# Shaping a minibinder for a PilZ domain-containing protein

A phenylalanine sits in a loop of our target, offering its flat, oily ring amid arginines and lysines. The target is a PilZ domain-containing protein from Bacillales, and its designed partner is a helical minibinder of 78 residues.

Target sequence: MQQFKRQEGFRYIFNEPIEASFKLIQDGKFVDSGNRFPCKILDISPRGVKMFSEVKLGEYLNKATLQIEVQFVLDVTTIQAIGEVVWRKPFGRGDQYGILFQDQKEIDELIISEMKLRRKKEVMQSKQTW

Starting binder sequence: SPSEEAIKEVADYLFLVLMDEDKFDLLDKVAEEASKRDPEARRRGEEAGEKGIDEALKFIARELLEMAERGESLSFLQ

Folding the sequences together gives this model.
Amino acid sequence: MQQFKRQEGFRYIFNEPIEASFKLIQDGKFVDSGNRFPCKILDISPRGVKMFSEVKLGEYLNKATLQIEVQFVLDVTTIQAIGEVVWRKPFGRGDQYGILFQDQKEIDELIISEMKLRRKKEVMQSKQTW
Amino acid sequence: SPSEEAIKEVADYLFLVLMDEDKFDLLDKVAEEASKRDPEARRRGEEAGEKGIDEALKFIARELLEMAERGESLSFLQ
Repeated sequence: MQQFKRQEGFRYIFNEPIEASFKLIQDGKFVDSGNRFPCKILDISPRGVKMFSEVKLGEYLNKATLQIEVQFVLDVTTIQAIGEVVWRKPFGRGDQYGILFQDQKEIDELIISEMKLRRKKEVMQSKQTW
Repeated sequence: SPSEEAIKEVADYLFLVLMDEDKFDLLDKVAEEASKRDPEARRRGEEAGEKGIDEALKFIARELLEMAERGESLSFLQ
């Protein structure tokens, strides 16, 4: 019996949240003229993110057609991933949101490769003063 | 028992050299082997994997280093 295999890959938890942004898509149309809203990414996997934002999405989440395009950089490549909000939890002055990305193998692979490059730099940098 | 510094170095090595599929497979194998001496090892491995890659690799590193300190065979990795 296999026990620890994960369909979604491992979560990568950031020491400091990553500054990012998002757009809202409702009923196939950008909300608020396609303006970007700020957020911070707390953790990531190939399948999604946990993010924090002071932008309140409550009214939009009452509709089943809300999509969100999250934009972020892990190492050097700008990543844009479309997903759905699957949970929300109040947190401080804003909310935390769980985002499940659409099934996009190319995005999954890009997240993995960019995280390996990011981690390689972090590991090498922590060893320079030895 | 292994130092936290040794655990970190092994975990960092595993992060860099293993593909994600291999990391899950290694977690599974190590937790199963450790459970032969410690019935709670399987639960600890599951908890580490749920917490994310860093905790999963630290679990693997600690268990492998403890096995090596006891002189145990690592043939189960084959």

Every structure here is computed, and every binding outcome is inferred from those models rather than measured.

That phenylalanine is target Phe10, initially touched by binder Phe24, Ile53 and Ala56. Binder Asp12, Phe15 and Leu16 lie against a target helix. Each variant changes the binder's parent sequence, meaning the best design so far.

## 1. Position 20

Before I put aspartate 20 to methionine on the order sheet, does it hurt binding? Yes, predicted binding suffers. Binder Asp20, in helix 2, rests against target Ile112. Methionine might seem a natural partner for isoleucine, yet the variant cannot be placed reliably. Perhaps the negative charge matters on this basic surface.

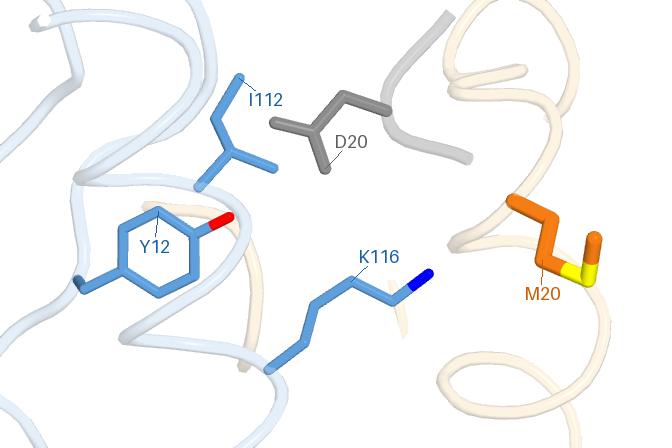
Aspartate 20 to methionine near target Ile112 and Lys116, with the old side chain gray, the new one orange and target residues blue. Only one of the repeated predictions is pictured each time, with dashes for its possible hydrogen bonds; the text counts only contacts that most of the models share.

## 2. Position 46

Is glutamate 46 to valine an upgrade or a downgrade? A predicted downgrade. Binder Glu46, in helix 3, touches target Phe4, while the valine variant has no dependable binding arrangement. Valine is shorter and less comfortable in helices, and either could matter.

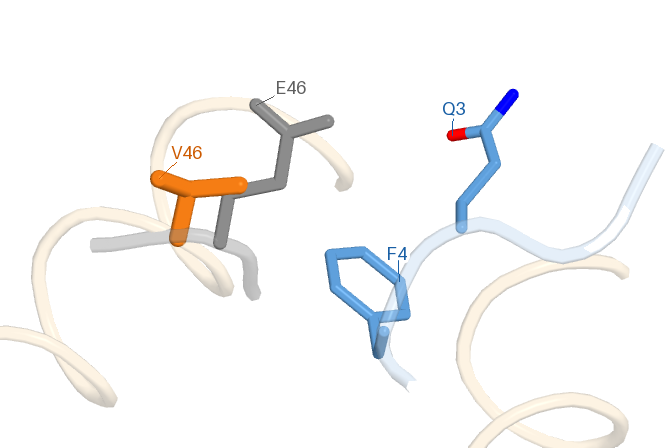
Glutamate 46 to valine, with target Gln3 and Phe4.

## 3. Positions 16 and 52

How would you categorise leucine 16 to phenylalanine with glycine 52 to glutamate: affinity-enhancing, affinity-reducing or neutral? Affinity-reducing, by prediction. Binder Leu16, in helix 1, meets target Lys120, and the binder's loop residue Gly52 grazes target Phe10 and Arg11. With both enlarged, docking becomes uncertain, and we cannot separate their effects.

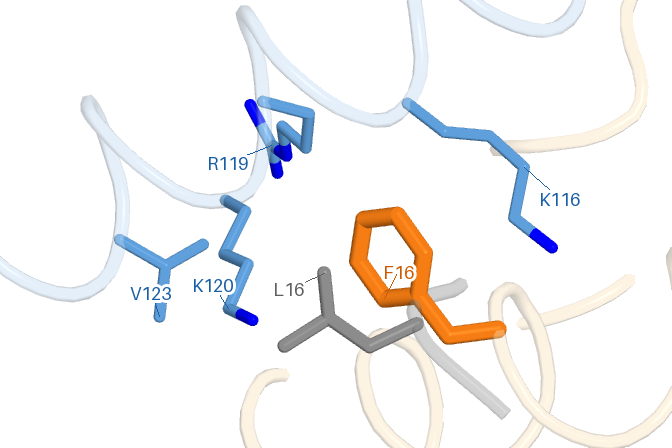
Leucine 16 to phenylalanine, with target Arg119 and Lys120.

## 4. Position 31

Before I order alanine 31 to methionine, should I expect weaker binding? Yes, the model says so. Binder Ala31, in helix 2, has no consistent target contact, and the variant finds no convincing placement. The contacts do not explain this loss.

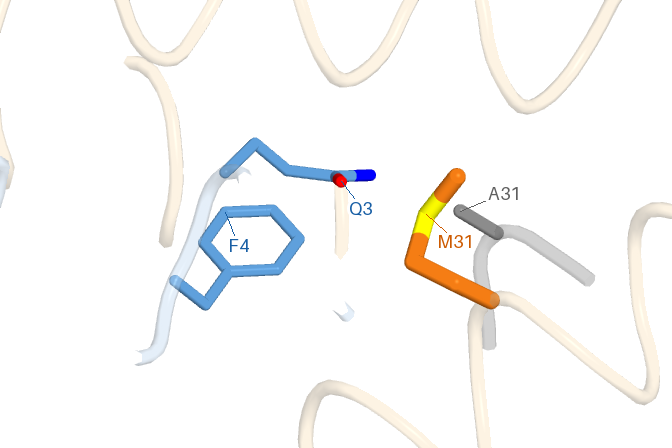
Alanine 31 to methionine, with target Gln3 and Phe4.

## 5. Position 12

Is aspartate 12 to isoleucine a step up or down? Down, in the prediction. Binder Asp12, in helix 1, forms a salt bridge with target Arg119 and touches target Val123. Isoleucine cannot pair with a charge, which may be why no clear complex emerges.

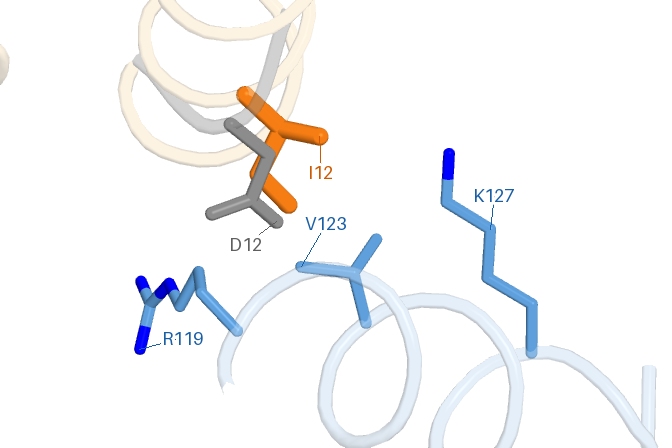
Aspartate 12 to isoleucine, with target Arg119 and Val123.

## 6. Position 42

Does arginine 42 to tyrosine raise affinity, lower it or leave it alone? Predicted affinity stays about the same. Binder Arg42, in helix 3, has no regular partner on the target, whereas the tyrosine reaches target Phe4. The added aromatic contact brings no clear benefit, so the parent sequence keeps arginine.

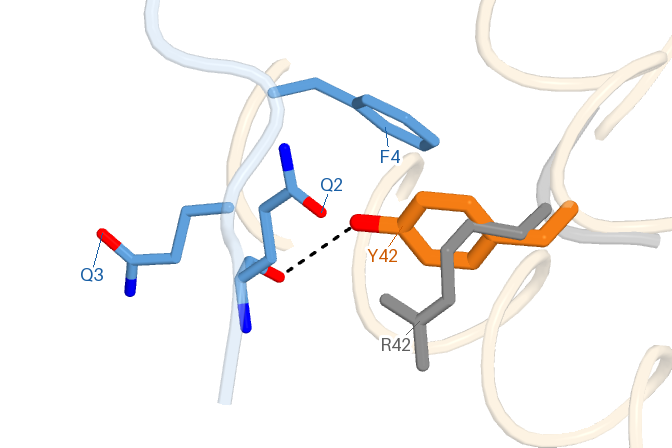
Arginine 42 to tyrosine, with target Gln2, Gln3 and Phe4.

## 7. Position 46

If I order glutamate 46 to histidine, does binding suffer? Yes, it is expected to. Binder Glu46's contact with target Phe4 gives way to an uncertain interface. Histidine and valine both fall short, suggesting that glutamate's charge or flexible reach is useful.

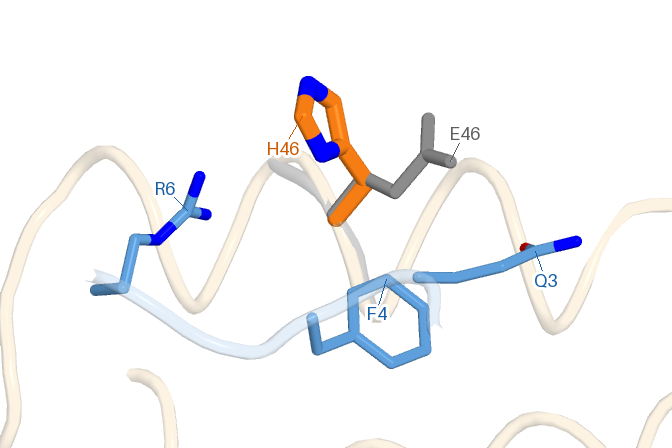
Glutamate 46 to histidine, with target Phe4 and Arg6.

## 8. Positions 21 and 28

Take glutamate 21 to aspartate with aspartate 28 to glutamate: upgrade or downgrade? A predicted upgrade, and our new parent sequence. In binder helix 2, Glu21 has no lasting target contact, but Asp21 makes a backbone hydrogen bond to target Arg6. Binder Asp28 touches target Phe4, while the longer Glu28 reaches target Met1 and Gln2, hydrogen-bonds to the latter's backbone and forms a salt bridge with target Arg6.

Elsewhere, binder Glu50 gains a backbone hydrogen bond to target Arg11, and binder Leu27 and Glu46 leave target Phe4. Charge is unchanged, so better placement of the acids probably helps, though neither change earns the credit alone.

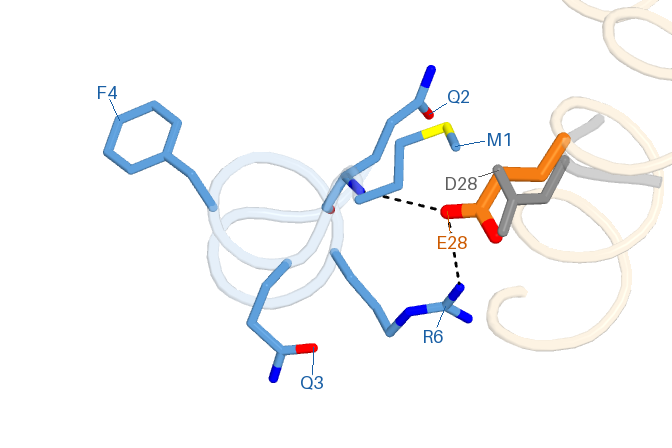
Aspartate 28 to glutamate, with target Met1, Gln2, Phe4 and Arg6.

## 9. Positions 23 and 53

Where does lysine 23 to histidine with isoleucine 53 to phenylalanine belong: enhancing, reducing or neutral? Strongly affinity-reducing, as modelled. Binder Lys23, in helix 2, only brushes target Phe10 and Lys116. Binder Ile53, in helix 4, nestles against target Phe10 and Tyr12 and shares a backbone hydrogen bond with target Arg11. The variant has no reliable fit; a ring might crowd that pairing, but either change could be responsible.

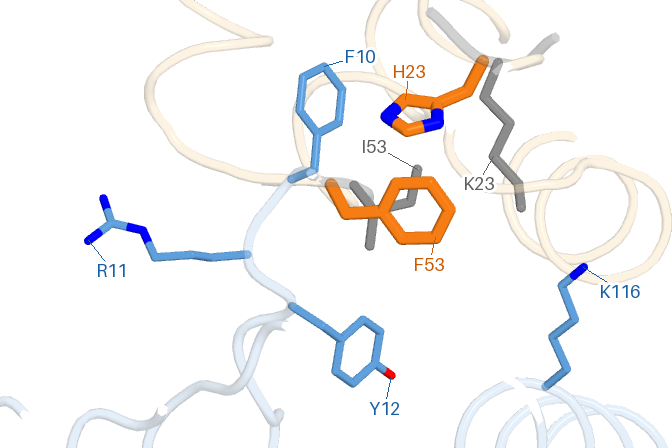
Isoleucine 53 to phenylalanine and lysine 23 to histidine, with target Phe10, Tyr12 and Lys116.

## 10. Position 53

Before isoleucine 53 to methionine goes on the order sheet, does it hurt? Yes, predicted binding suffers badly. This change alone leaves the docking unresolved. Methionine is also hydrophobic, so isoleucine's branched shape seems to be what suits target Phe10 and Tyr12.

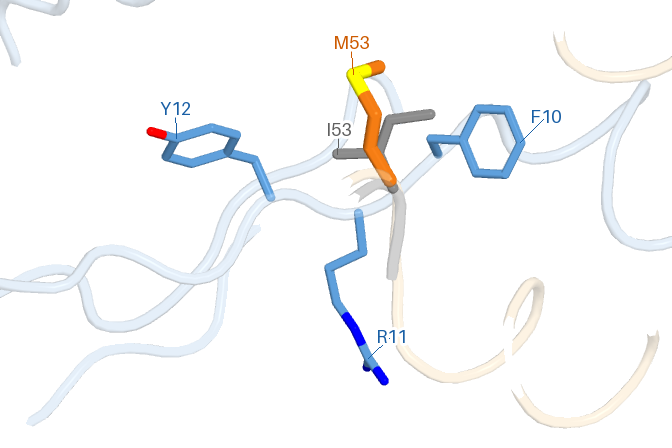
Isoleucine 53 to methionine, with target Phe10, Arg11 and Tyr12.

## 11. Positions 15 and 53

Is phenylalanine 15 to arginine with isoleucine 53 to phenylalanine an upgrade or a downgrade? A large computed downgrade. Binder Phe15, in helix 1, lies against target Tyr12, Met115, Lys116 and Arg119. Arginine would bring positive charge among positive neighbours, while the other change may disturb packing at target Phe10. Either could account for the doubtful placement.

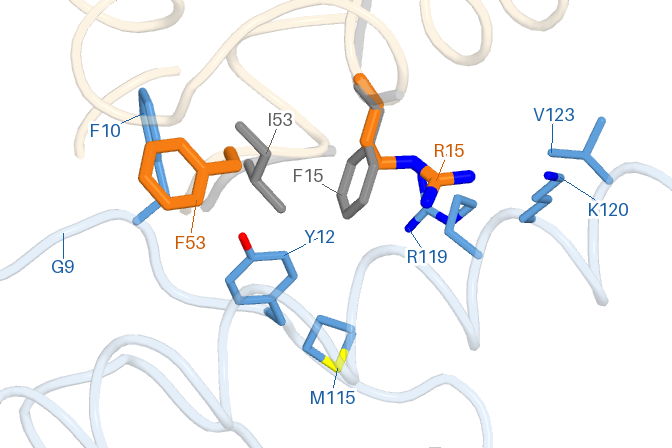
Phenylalanine 15 to arginine and isoleucine 53 to phenylalanine, with target Phe10, Tyr12, Met115 and Arg119.

## 12. Position 56

Would you call alanine 56 to tyrosine enhancing, reducing or neutral? It reduces predicted affinity. Binder Ala56, in helix 4, touches target Phe10, but with tyrosine no trustworthy interface appears. There may be too little room for a ring.

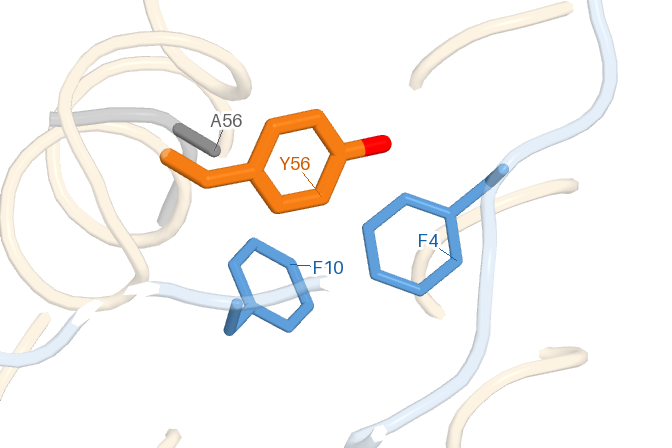
Alanine 56 to tyrosine, with target Phe4 and Phe10.

## 13. Positions 52 and 53

Suppose I order glycine 52 to serine with isoleucine 53 to threonine: does that harm binding? Yes, severely, in the model. Binder Gly52 skims target Phe10 and Arg11, beside the patch covered by binder Ile53, and the variant cannot be positioned with confidence. Threonine keeps the branching but offers less hydrophobic surface, while serine may restrict the loop. Both are plausible causes.

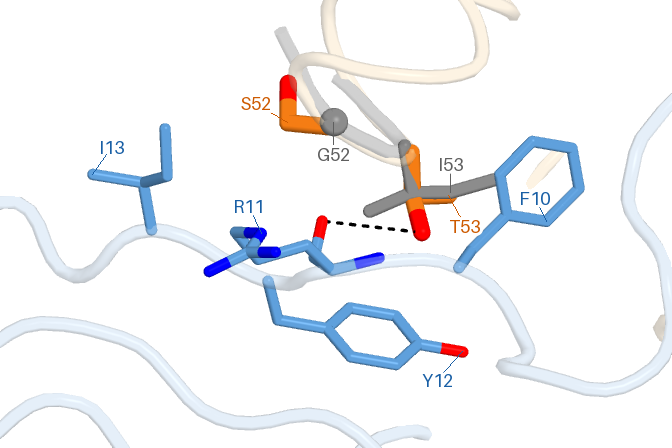
Isoleucine 53 to threonine and glycine 52 to serine, with target Phe10, Arg11 and Tyr12.

## 14. Position 16

Is leucine 16 to isoleucine a move up or down? A long way up in predicted binding, and it becomes the parent sequence. Both side chains contact target Arg119 and Lys120, while binder Asp20 regains its starting contact with target Ile112. Branching nearer the backbone may seat helix 1 better, though such similar contacts hardly explain the size of the gain.

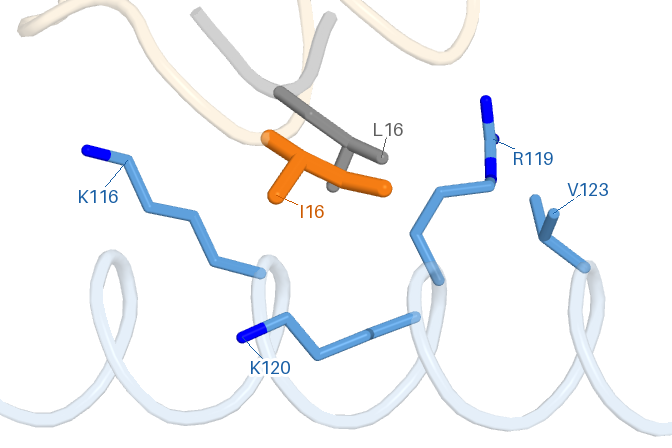
Leucine 16 to isoleucine, with target Arg119 and Lys120.

## 15. Position 20

On this parent sequence, is aspartate 20 to methionine enhancing, reducing or neutral? It sharply reduces computed affinity. Binder Asp20 again touches target Ile112, and methionine again leaves the complex ill-defined. Seeing this in two backgrounds strengthens the case for a small acid here.

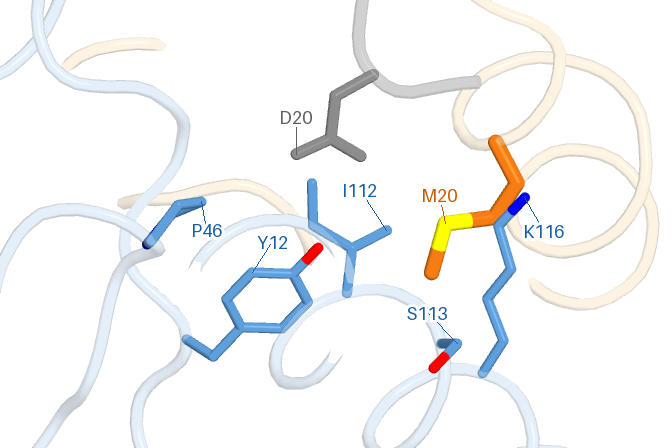
Aspartate 20 to methionine, with target Ile112, Ser113 and Lys116.

## 16. Positions 24 and 45

Before I order phenylalanine 24 to tyrosine with glycine 45 to valine, is there a cost to binding? Yes, a heavy predicted cost. In helix 2, binder Phe24 contacts target Gly9 and Phe10, whereas the tyrosine meets target Phe4 and Phe10. In helix 3, binder Val45 also reaches target Phe4, where glycine had no consistent contact.

But the whole binder shifts. Its Met19 gains a backbone hydrogen bond to target Lys116, while its Phe15 loses target Met115 and its Ile16 loses target Arg119 and Lys120. The new packing apparently comes at the expense of helix 1.

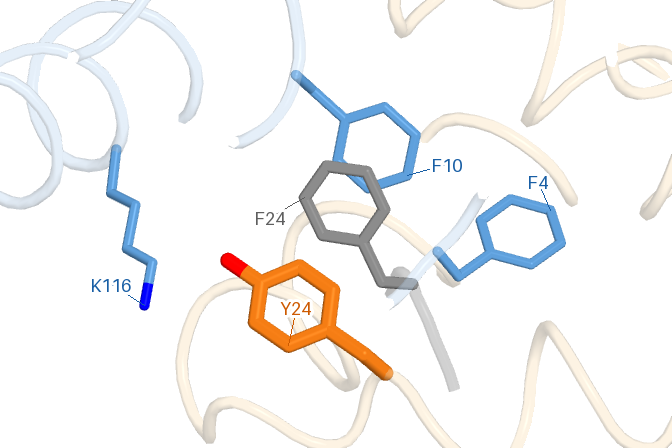
Phenylalanine 24 to tyrosine, with target Phe4, Phe10 and Lys116.

## 17. Positions 24 and 49

Is phenylalanine 24 to tyrosine with glycine 49 to isoleucine an upgrade or a downgrade? A modelled upgrade, and both enter the parent sequence. Binder Tyr24 keeps target Phe10 and trades target Gly9 for Arg6. In helix 3, binder Gly49 scarcely reaches target Phe10, whereas the isoleucine settles against target Phe4.

Binder Asp20 gains target Phe10 as binder Ala56 loses it, and binder Glu28 adds contact with target Gln3 and a hydrogen bond to target Phe4's backbone. Tyrosine appears in both this variant and the previous one, so the accompanying change probably makes the difference. Tyrosine's own contribution remains unknown.

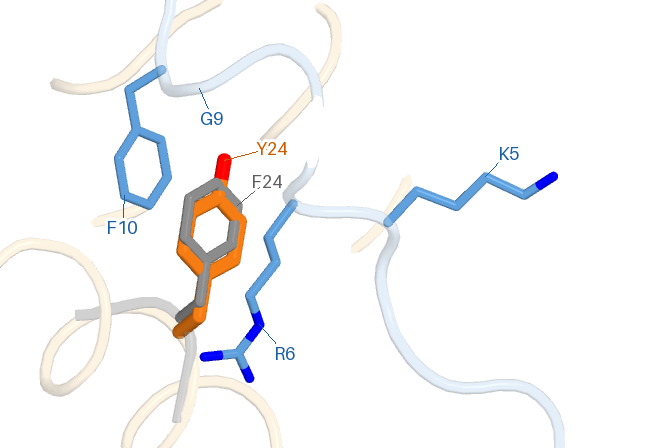
Phenylalanine 24 to tyrosine, with target Arg6, Gly9 and Phe10.

## 18. Positions 15 and 25

How would you classify phenylalanine 15 to tryptophan with aspartate 25 to arginine? As strongly affinity-reducing, by prediction. Tryptophan may overfill binder Phe15's seat among target Tyr12, Met115, Lys116 and Arg119. Binder Asp25, in helix 2, now forms a salt bridge with target Arg6, which arginine would be expected to repel. No credible docking remains, and the blame cannot be divided.

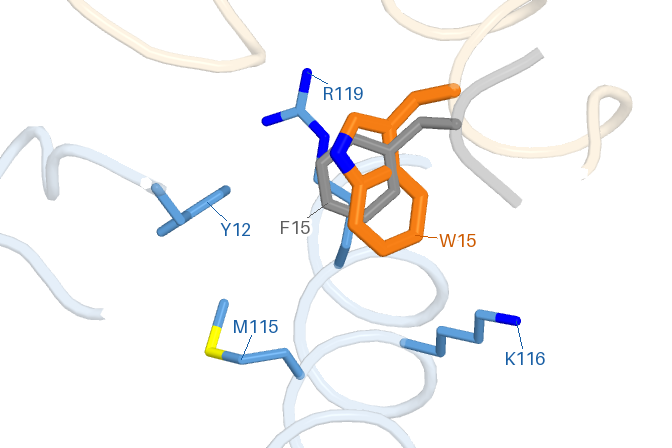
Phenylalanine 15 to tryptophan, with target Tyr12, Met115, Lys116 and Arg119.

## 19. Positions 20 and 21

If aspartate 20 to leucine with aspartate 21 to lysine goes on the order sheet, does binding suffer? Yes, predicted binding falls steeply. Binder Asp20 touches target Phe10 and Ile112, while binder Asp21 holds target Arg6 through a salt bridge and a backbone hydrogen bond. The variant has no secure placement, plausibly because removing both acids and adding a base suits this positive surface poorly.

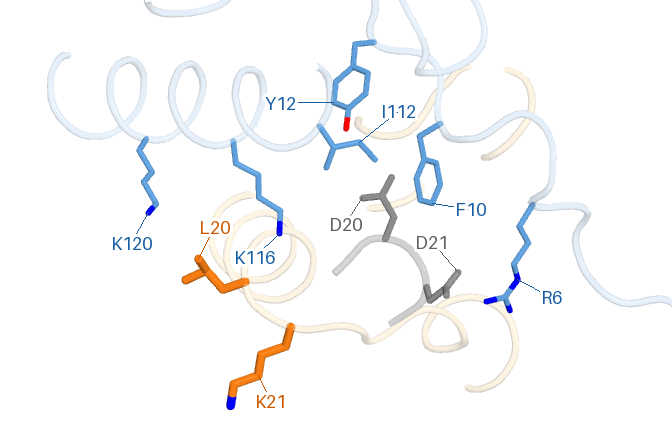
Aspartate 20 to leucine and aspartate 21 to lysine, with target Arg6, Phe10 and Ile112.

## What does this target want?

The best design is variant 17: SPSEEAIKEVADYLFIVLMDDDKYDLLEKVAEEASKRDPEARRRGEEAIEKGIDEALKFIARELLEMAERGESLSFLQ

It carries Ile16, Asp21, Tyr24, Glu28 and Ile49, has a confidently modelled interface, and is predicted to bind far better than the start.

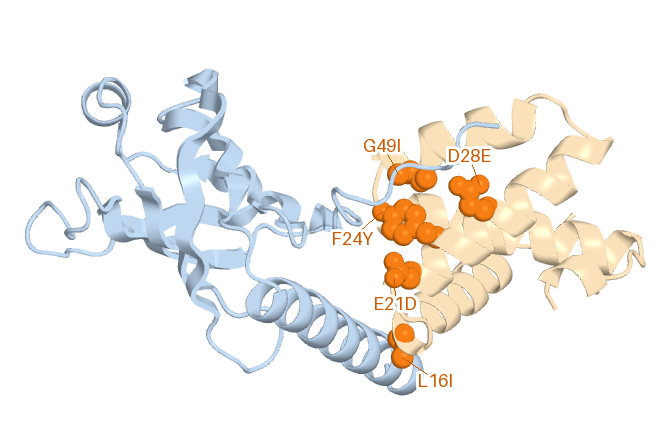
The whole final complex, with the target pale blue, the binder pale orange and side chains that differ from the start as orange spheres.

The predictions favor hydrophobic side chains of particular shapes. Binder Ile53 covers target Phe10 and Tyr12 while pairing backbones with target Arg11. Binder Phe15 spans target Tyr12 and the target helix, and at binder position 16 isoleucine does much better than leucine. Binder Tyr24 and Ile49 are favored as a pair, the first against target Arg6 and Phe10, the second against target Phe4.

Around that core, the predictions favor acids: binder Asp12 and Asp54 for target Arg119, binder Asp21 and Asp25 for target Arg6, binder Asp20 beside target Phe10 and Ile112, and binder Glu28 and Glu46 beside target Phe4.

They argue against trading acids at binder positions 12, 20 and 46 for oily side chains, replacing binder Ile53, or adding bulk at binder positions 31 and 56. Added positive charge also looks unfavorable, though it only ever arrives with a second change. Finally, they favor extra packing on target Phe4 only while binder helix 1 keeps its seat against target Arg119 and Lys120.